# Tuning a minibinder against an Anaerofustis DUF4180 protein

The target is a protein from Anaerofustis containing DUF4180, a domain of unknown function, and the sequence used here may be just one domain of it. The binding site spans its N-terminal strands, a neighboring helix and nearby loops, mixing hydrophobic side chains with polar and charged ones.

Target sequence: MKIYNINKNNKDISVIESEDILINDVNSGLDFAMEVSNMTGINNIIVNKEAVDDVLFDLKNKILGELLQKYINYNIKFAVIGDFSKFKSKALNDFIYEINNGRDFFFVEDIDTAVEKMTSNL

Starting minibinder, 88 residues long: MFLLEQFLVSVNEAGGGENVEAVADEAVREMREKRKPSYIELFAEFLKDALANDSPVVKRNFANAGLGGLSEEERKEILRVLIEKIKQ

This is the structural model for those sequences.
Amino acid sequence: MKIYNINKNNKDISVIESEDILINDVNSGLDFAMEVSNMTGINNIIVNKEAVDDVLFDLKNKILGELLQKYINYNIKFAVIGDFSKFKSKALNDFIYEINNGRDFFFVEDIDTAVEKMTSNL
Amino acid sequence: MFLLEQFLVSVNEAGGGENVEAVADEAVREMREKRKPSYIELFAEFLKDALANDSPVVKRNFANAGLGGLSEEERKEILRVLIEKIKQ
Repeated sequence: MKIYNINKNNKDISVIESEDILINDVNSGLDFAMEVSNMTGINNIIVNKEAVDDVLFDLKNKILGELLQKYINYNIKFAVIGDFSKFKSKALNDFIYEINNGRDFFFVEDIDTAVEKMTSNL
Repeated sequence: MFLLEQFLVSVNEAGGGENVEAVADEAVREMREKRKPSYIELFAEFLKDALANDSPVVKRNFANAGLGGLSEEERKEILRVLIEKIKQ
């Protein structure tokens, strides 16, 4: 498991890379964000997709939606980096499109895109 | 207060760099009581990144703890002691 920090446009970002699943439900997802925030003082968090259980990407179970609402409540900005093109669910693809146009959450293919979106002033 | 800042405040209250080892022993003991091993490992990786890359976040943590007057080498030594204690 690796962590490094990025500073761009006066915003700090923590990047976590894990080969193991770190987030598989609402509680583990909240624990993850709170632990990273407590150790670094940074609330802008990027993680690789492999650290997020695929169960979160099945929107019918409502885990992802509930987790992201808790992240809003704790002022957590969150990005997941990976290949989302393999998912065939229209609901998931529409959801990703909508959140990627927001300010808080970004599911994108590469770190440069995630950093750009997280450090944008708009 | 952030985890690194809590440790650094304790270092400052103990008289600075001379007592770092004893403060680090206590901090690590407390971490092992309260936190999962995987997140203690992640914290060690955060400290190693700060040691290698002169992290702006970590410099702020030192300043906020009352240790903003330390040199880069003094900060690195404090981080090395804490990293070593986590490894044990």

Every structure and outcome here is a model's prediction, plausible but never measured. Each step makes substitutions in the best binder so far, the incumbent, and is judged against it.

## Step 1: Arg35Gln and Phe43Met

Should Arg35Gln and Phe43Met be adopted, the target is predicted to be held far more weakly. In the starting binder, loop residue Arg35 forms a salt bridge with target Glu35, while Phe43, in helix 3, rests on target Met39. The variant has no reliable binding pose, so neither substitution can be singled out, and both are dropped.

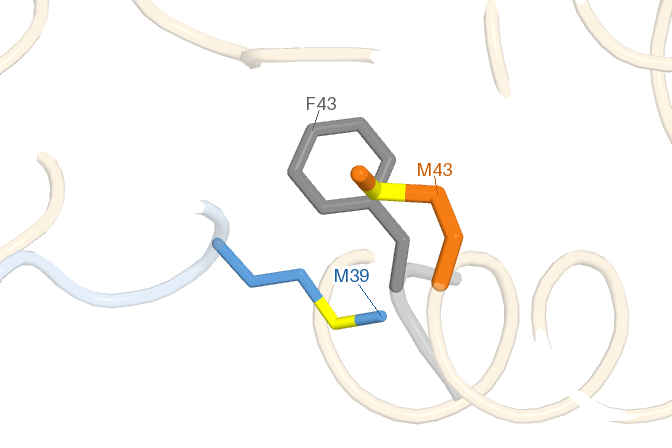
Phe43Met near target Met39, with the old side chain gray, the new one orange and target residues blue. These views use one predicted model apiece and draw its polar contacts as dashes; only those that persist from model to model count as bonds in the text.

## Step 2: Glu45Ile

When Glu45Ile is applied, contact with the target should weaken. Glu45, in helix 3, only grazes target Met1 and Ile3, whereas isoleucine packs against both. However, binder Leu42 loses target Ile16 and binder Phe46 loses target Asn5, which may outweigh the gain. Glu45 stays.

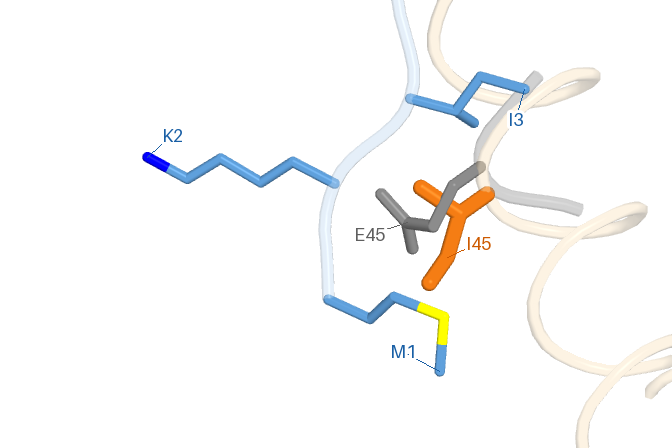
Glu45Ile beside target Met1, Lys2 and Ile3.

## Step 3: Ser38Arg

In the Ser38Arg variant, predicted recognition of the target improves over the incumbent. The short serine in helix 3 hardly reaches target Met1. Arginine hydrogen-bonds to the backbone of target Ile21 and lies against Leu22, a job that suits its long stem and polar tip. Binder Lys36 also gains a salt bridge to target Asp31, though binder Phe46 loses target Asn5. Arg38 is carried forward.

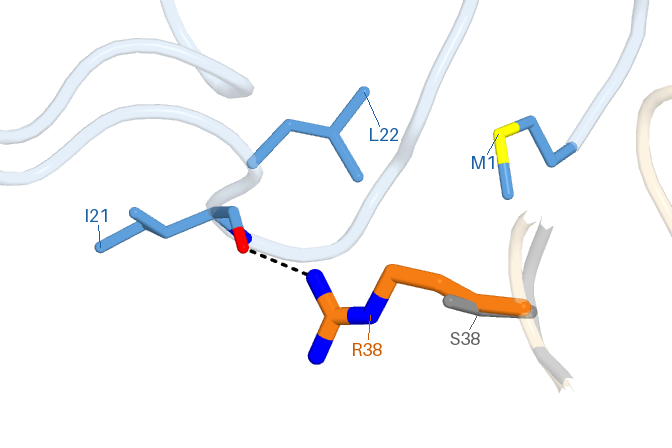
Ser38Arg with target Met1, Ile21 and Leu22.

## Step 4: Tyr39Lys and Phe43Leu

Should Tyr39Lys and Phe43Leu be adopted, the expected hold on the target will be much weaker. The pair removes aromatic rings from helix 3: Tyr39 against target Phe32 and Glu35, and Phe43 against target Met39. No trustworthy pose emerges to show which loss matters more. The incumbent stands.

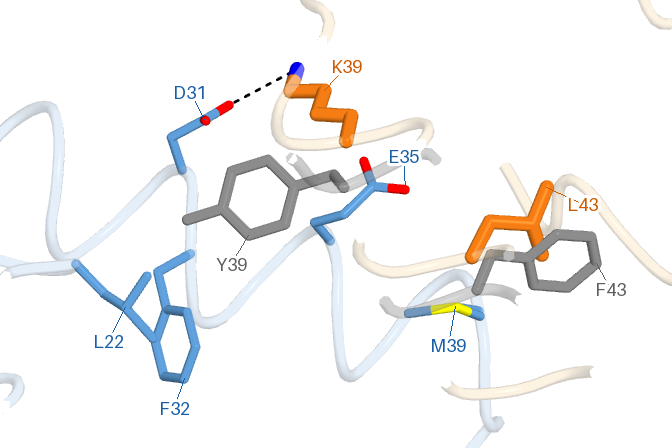
Tyr39Lys and Phe43Leu near target Leu22, Asp31, Phe32, Glu35 and Met39.

## Step 5: Phe46Tyr

When Phe46Tyr is applied, contact with the target should strengthen. This helix 3 ring already sits on target Ile3, Met39 and Thr40. Tyrosine keeps that packing and adds contact with target Asn5, including a hydrogen bond. A polar group on a large ring seems to suit this partly polar patch, and Tyr46 joins the incumbent.

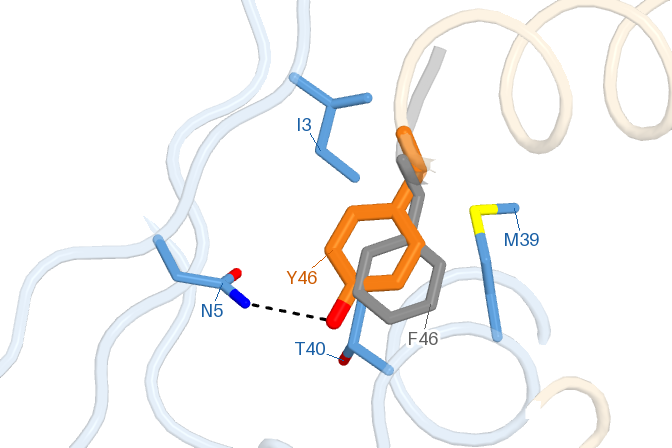
Phe46Tyr among target Ile3, Asn5, Met39 and Thr40.

## Step 6: Leu42Val

In the Leu42Val variant, computed recognition is poorer than in the incumbent. Leu42, in helix 3, nestles among target Met1, Ile3, Ile16 and Met39. The shorter valine misses Ile16, probably underfilling this hydrophobic pocket, and binder Tyr46 loses target Met39. Leucine is retained.

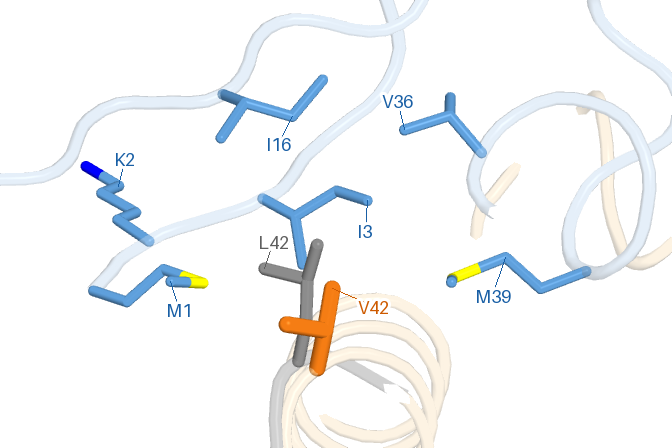
Leu42Val with target Met1, Ile3, Ile16 and Met39.

## Step 7: Leu42Tyr

Should Leu42Tyr be adopted, the modelled grip on the target will be far weaker. Tyrosine keeps target Met1 and Met39 but trades Ile3 and Ile16 for Leu22. Binder Arg38, Tyr39 and Tyr46 all lose packing too. Taken with valine, this suggests a pocket sized for leucine, which stays.

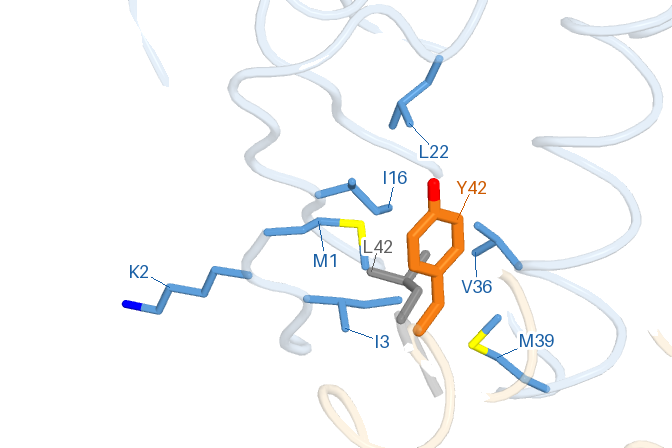
Leu42Tyr with target Met1, Ile3, Ile16, Leu22 and Met39.

## Step 8: Ser55Asn

When Ser55Asn is applied, contact with the target should tighten. This loop serine only brushes target Asn5, while the longer asparagine hydrogen-bonds to it, and binder Pro56 settles against target Asn7. These gains apparently outweigh packing lost between binder Phe2 and target Thr40, and between binder Tyr46 and target Met39. Asn55 is kept.

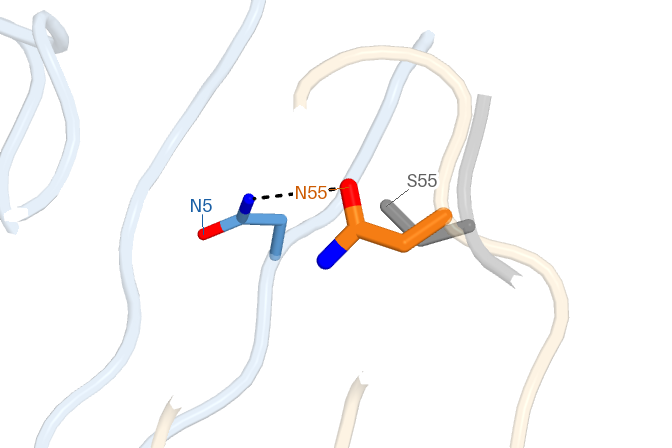
Ser55Asn beside target Asn5.

## Step 9: Phe43Lys and Glu45Lys

In the variant with Phe43Lys and Glu45Lys, predicted recognition falls far below the incumbent's. Lys43 still lies on target Met39, and Lys45, like the glutamate, scarcely meets the target. But the pose shifts, and binder Leu42 loses target Ile16. A charge beside methionine may be a poor replacement for a ring, though either lysine could be responsible. Neither is kept.

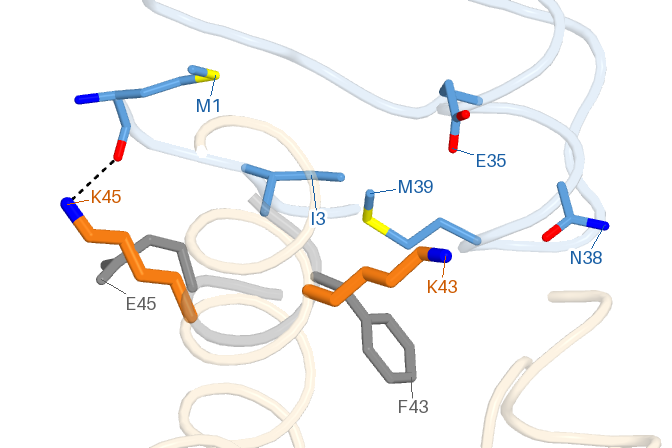
Phe43Lys and Glu45Lys near target Met1, Ile3, Glu35, Asn38 and Met39.

## Step 10: Tyr39Trp and Asn55Gln

Should Tyr39Trp and Asn55Gln be adopted, the target is expected to be held much more loosely. Tryptophan keeps tyrosine's partners, target Phe32 and Glu35. Glutamine bonds to the backbone of target Asn5 in place of asparagine's bond, and binder Tyr46 loses its own bond to that residue. Disturbing these bonds may be costly, but the substitutions cannot be judged separately. Both are discarded.

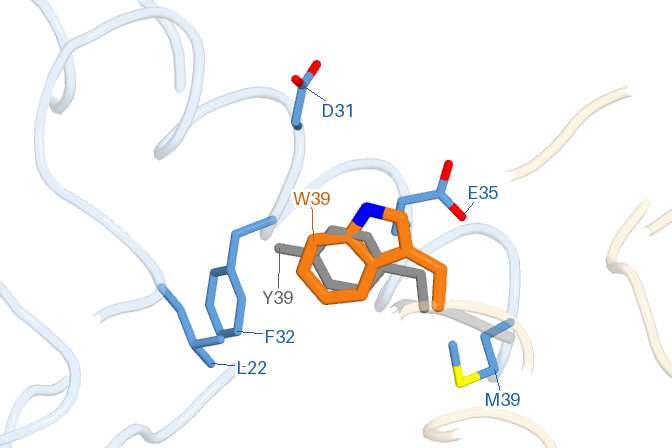
Tyr39Trp near target Leu22, Asp31, Phe32, Glu35 and Met39.

## Step 11: Tyr46Asn

When Tyr46Asn is applied, contact with the target should weaken sharply. Asparagine still touches target Ile3 and Thr40 and hydrogen-bonds to Asn5, but no longer packs against Asn5. Binder Asn55 and Pro56 also lose their hold on target Asn5 and Asn7. The hydrogen bond seems insufficient without a ring's bulk, so Tyr46 remains.

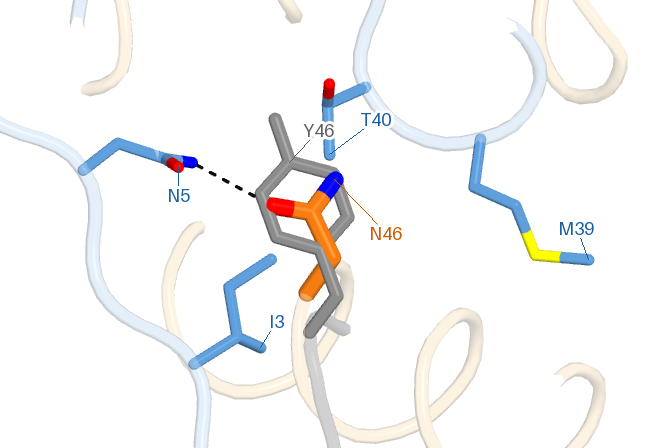
Tyr46Asn among target Ile3, Asn5, Met39 and Thr40.

## Step 12: Arg38Tyr and Tyr39Leu

In the variant with Arg38Tyr and Tyr39Leu, modelled recognition is far poorer than in the incumbent. Tyr38 leans on target Met1 and Leu22 but gives up arginine's bond to the Ile21 backbone. Leu39 keeps target Glu35 and loses Phe32. Binder Asn55 and Pro56 shed contacts as well. Either substitution could account for the drop, and neither survives.

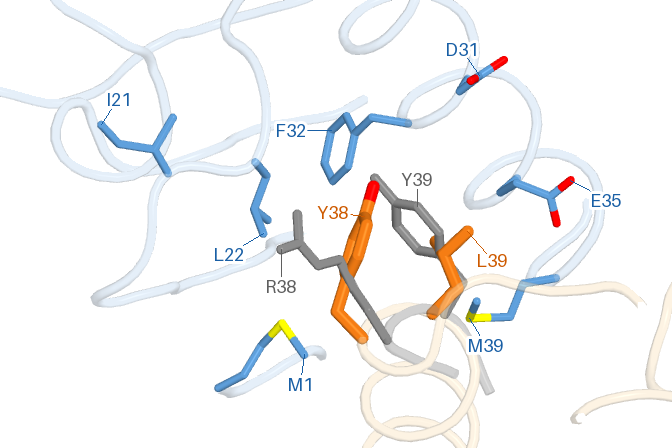
Arg38Tyr and Tyr39Leu with target Met1, Ile21, Leu22, Phe32 and Glu35.

## Step 13: Asp49Leu

Should Asp49Leu be adopted, the computed hold on the target will be far weaker. Both side chains at this helix 3 position touch target Tyr4, so the direct contact explains little. Elsewhere, despite some new packing, binder Glu41 loses target Met1, binder Leu42 loses target Ile16, and binder Asn55 loses its bond to target Asn5. Asp49 stays.

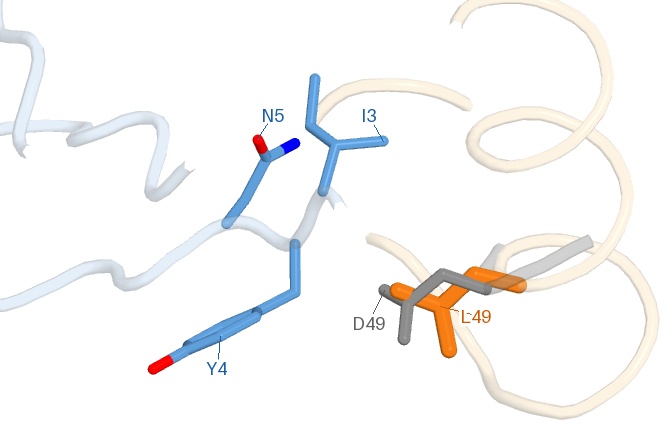
Asp49Leu beside target Ile3, Tyr4 and Asn5.

## Step 14: Tyr39His

When Tyr39His is applied, contact with the target should weaken greatly. Histidine gains hydrogen bonds to target Asp31 and Glu35 but loses tyrosine's packing against Phe32. Exposed hydrogen bonds must compete with water, so they probably cannot repay the lost aromatic contact. The incumbent keeps Tyr39.

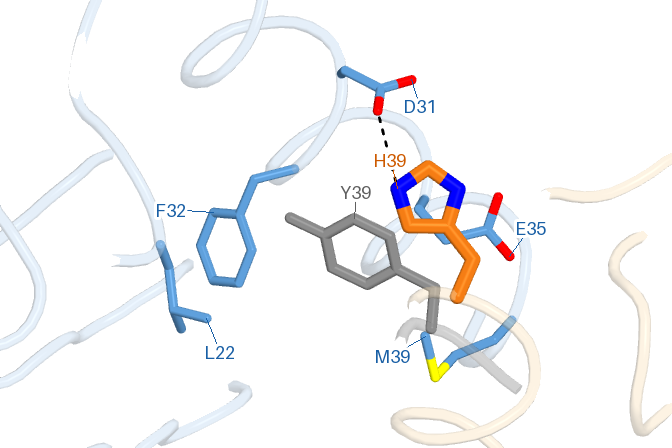
Tyr39His near target Asp31, Phe32 and Glu35.

## Step 15: Leu3Ile

In the Leu3Ile variant, predicted recognition roughly equals the incumbent's. This helix 1 residue touches target Asn38 and makes a backbone-to-backbone hydrogen bond with it, which needs no particular side chain. Isoleucine preserves both and adds contact with target Met39, to no clear benefit. Leu3 stays.

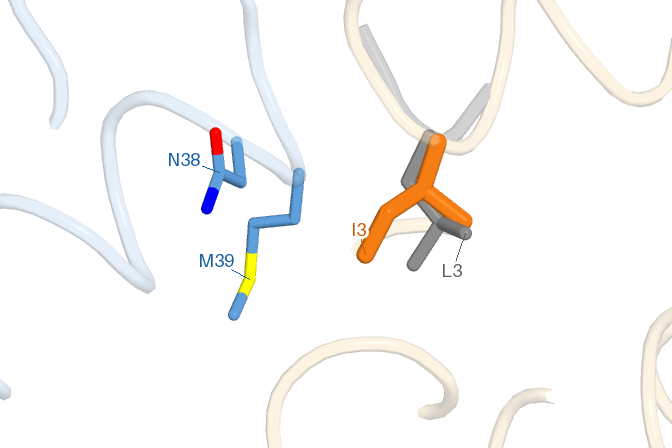
Leu3Ile beside target Asn38 and Met39.

## Step 16: Phe2Asn and Tyr46Trp

Should Phe2Asn and Tyr46Trp be adopted, the target is predicted to be held more tightly. In the binder's N-terminal loop, Phe2 rests on target Gly41, whereas Asn2 contacts target Met39 and Thr40 and hydrogen-bonds to the Thr40 backbone. Trp46 keeps target Ile3, Thr40 and the Asn5 bond, while trading packing on Asn5 for Met39. Binder Asn55 and Val57 now press against target Asn5. The credit cannot be divided, and both substitutions enter the incumbent.

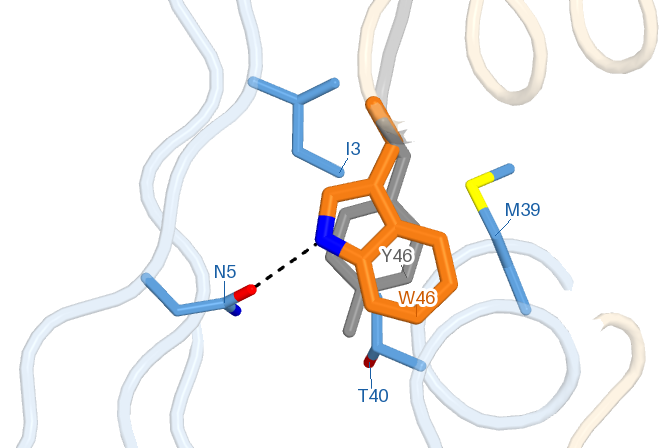
Tyr46Trp among target Ile3, Asn5, Met39 and Thr40.

## Step 17: Asp49Ile

When Asp49Ile is applied, contact with the target should weaken substantially. Isoleucine swaps aspartate's partner, target Tyr4, for Ile3, while binder Arg38 loses target Met1 and Leu22, and binder Glu41 loses target Met1. As with leucine, a branched hydrophobic side chain here appears to unsettle contacts along helix 3. Aspartate is retained.

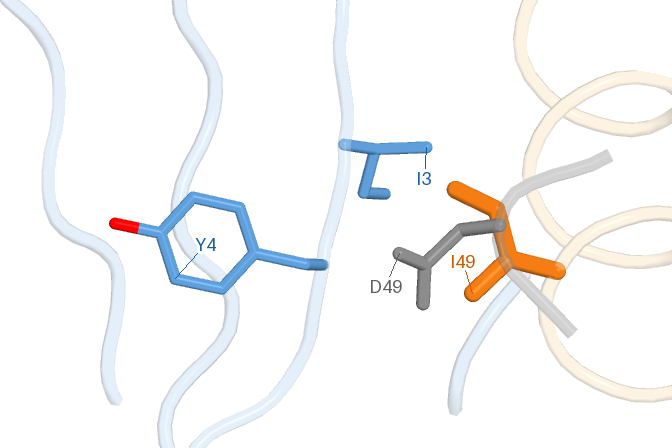
Asp49Ile beside target Ile3 and Tyr4.

## Step 18: Leu3Thr and Asn55Tyr

In the variant with Leu3Thr and Asn55Tyr, expected recognition is much poorer than in the incumbent. Thr3 keeps the backbone bond to target Asn38 and adds another hydrogen bond to that residue's backbone. Tyr55 still touches target Asn5 but, like glutamine earlier, bonds to its backbone. Binder Glu41, Leu42 and Val57 lose packing. Crowding at position 55 is plausible but not isolated, and both substitutions are dropped.

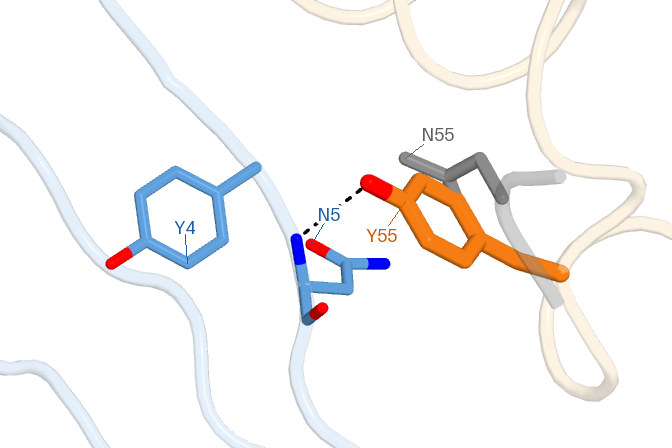
Asn55Tyr beside target Tyr4 and Asn5.

## The resulting design

The best design comes from step 16 and differs from the start by Phe2Asn, Ser38Arg, Phe46Trp and Ser55Asn. It is predicted to bind far better, with a confidently modelled interface.

Final sequence: MNLLEQFLVSVNEAGGGENVEAVADEAVREMREKRKPRYIELFAEWLKDALANDNPVVKRNFANAGLGGLSEEERKEILRVLIEKIKQ

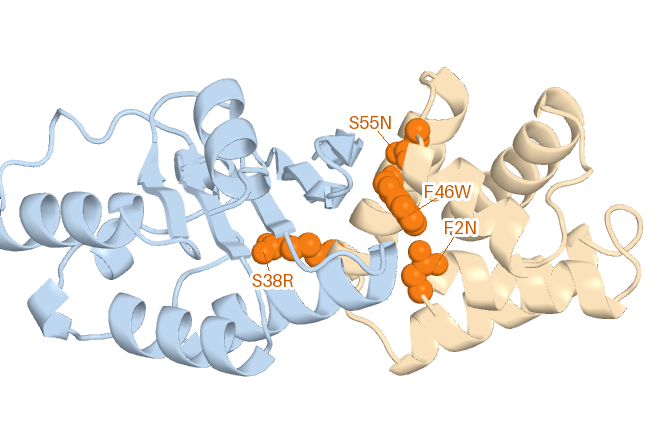
The final complex, with the target pale blue, the binder pale orange and side chains that differ from the start as orange spheres.

## What this target wants

The predictions favor a well-fitted core on binder helix 3. That means leucine at 42, reaching target Ile16, tyrosine at 39, against target Phe32, and a large ring at 46 that can hydrogen-bond to target Asn5. Phe43 on target Met39 looks worth keeping, though it is only ever replaced alongside another substitution.

Around that core, they favor polar side chains with suitable reach: Arg38 to the backbone of target Ile21, Asn55 to target Asn5, and possibly Asn2 to the backbone of target Thr40. Binder Arg35, Lys36 and Arg60 form salt bridges with target Glu35, Asp31 and Asp12, although none is tested alone. Binder position 3 accepts leucine or isoleucine.

The predictions disfavor shrinking or enlarging binder Leu42, replacing the acids at 45 and 49 with branched hydrophobic residues, and relying on small polar side chains at 39 or 46. Here, a new contact tends to help only when the core packing survives it.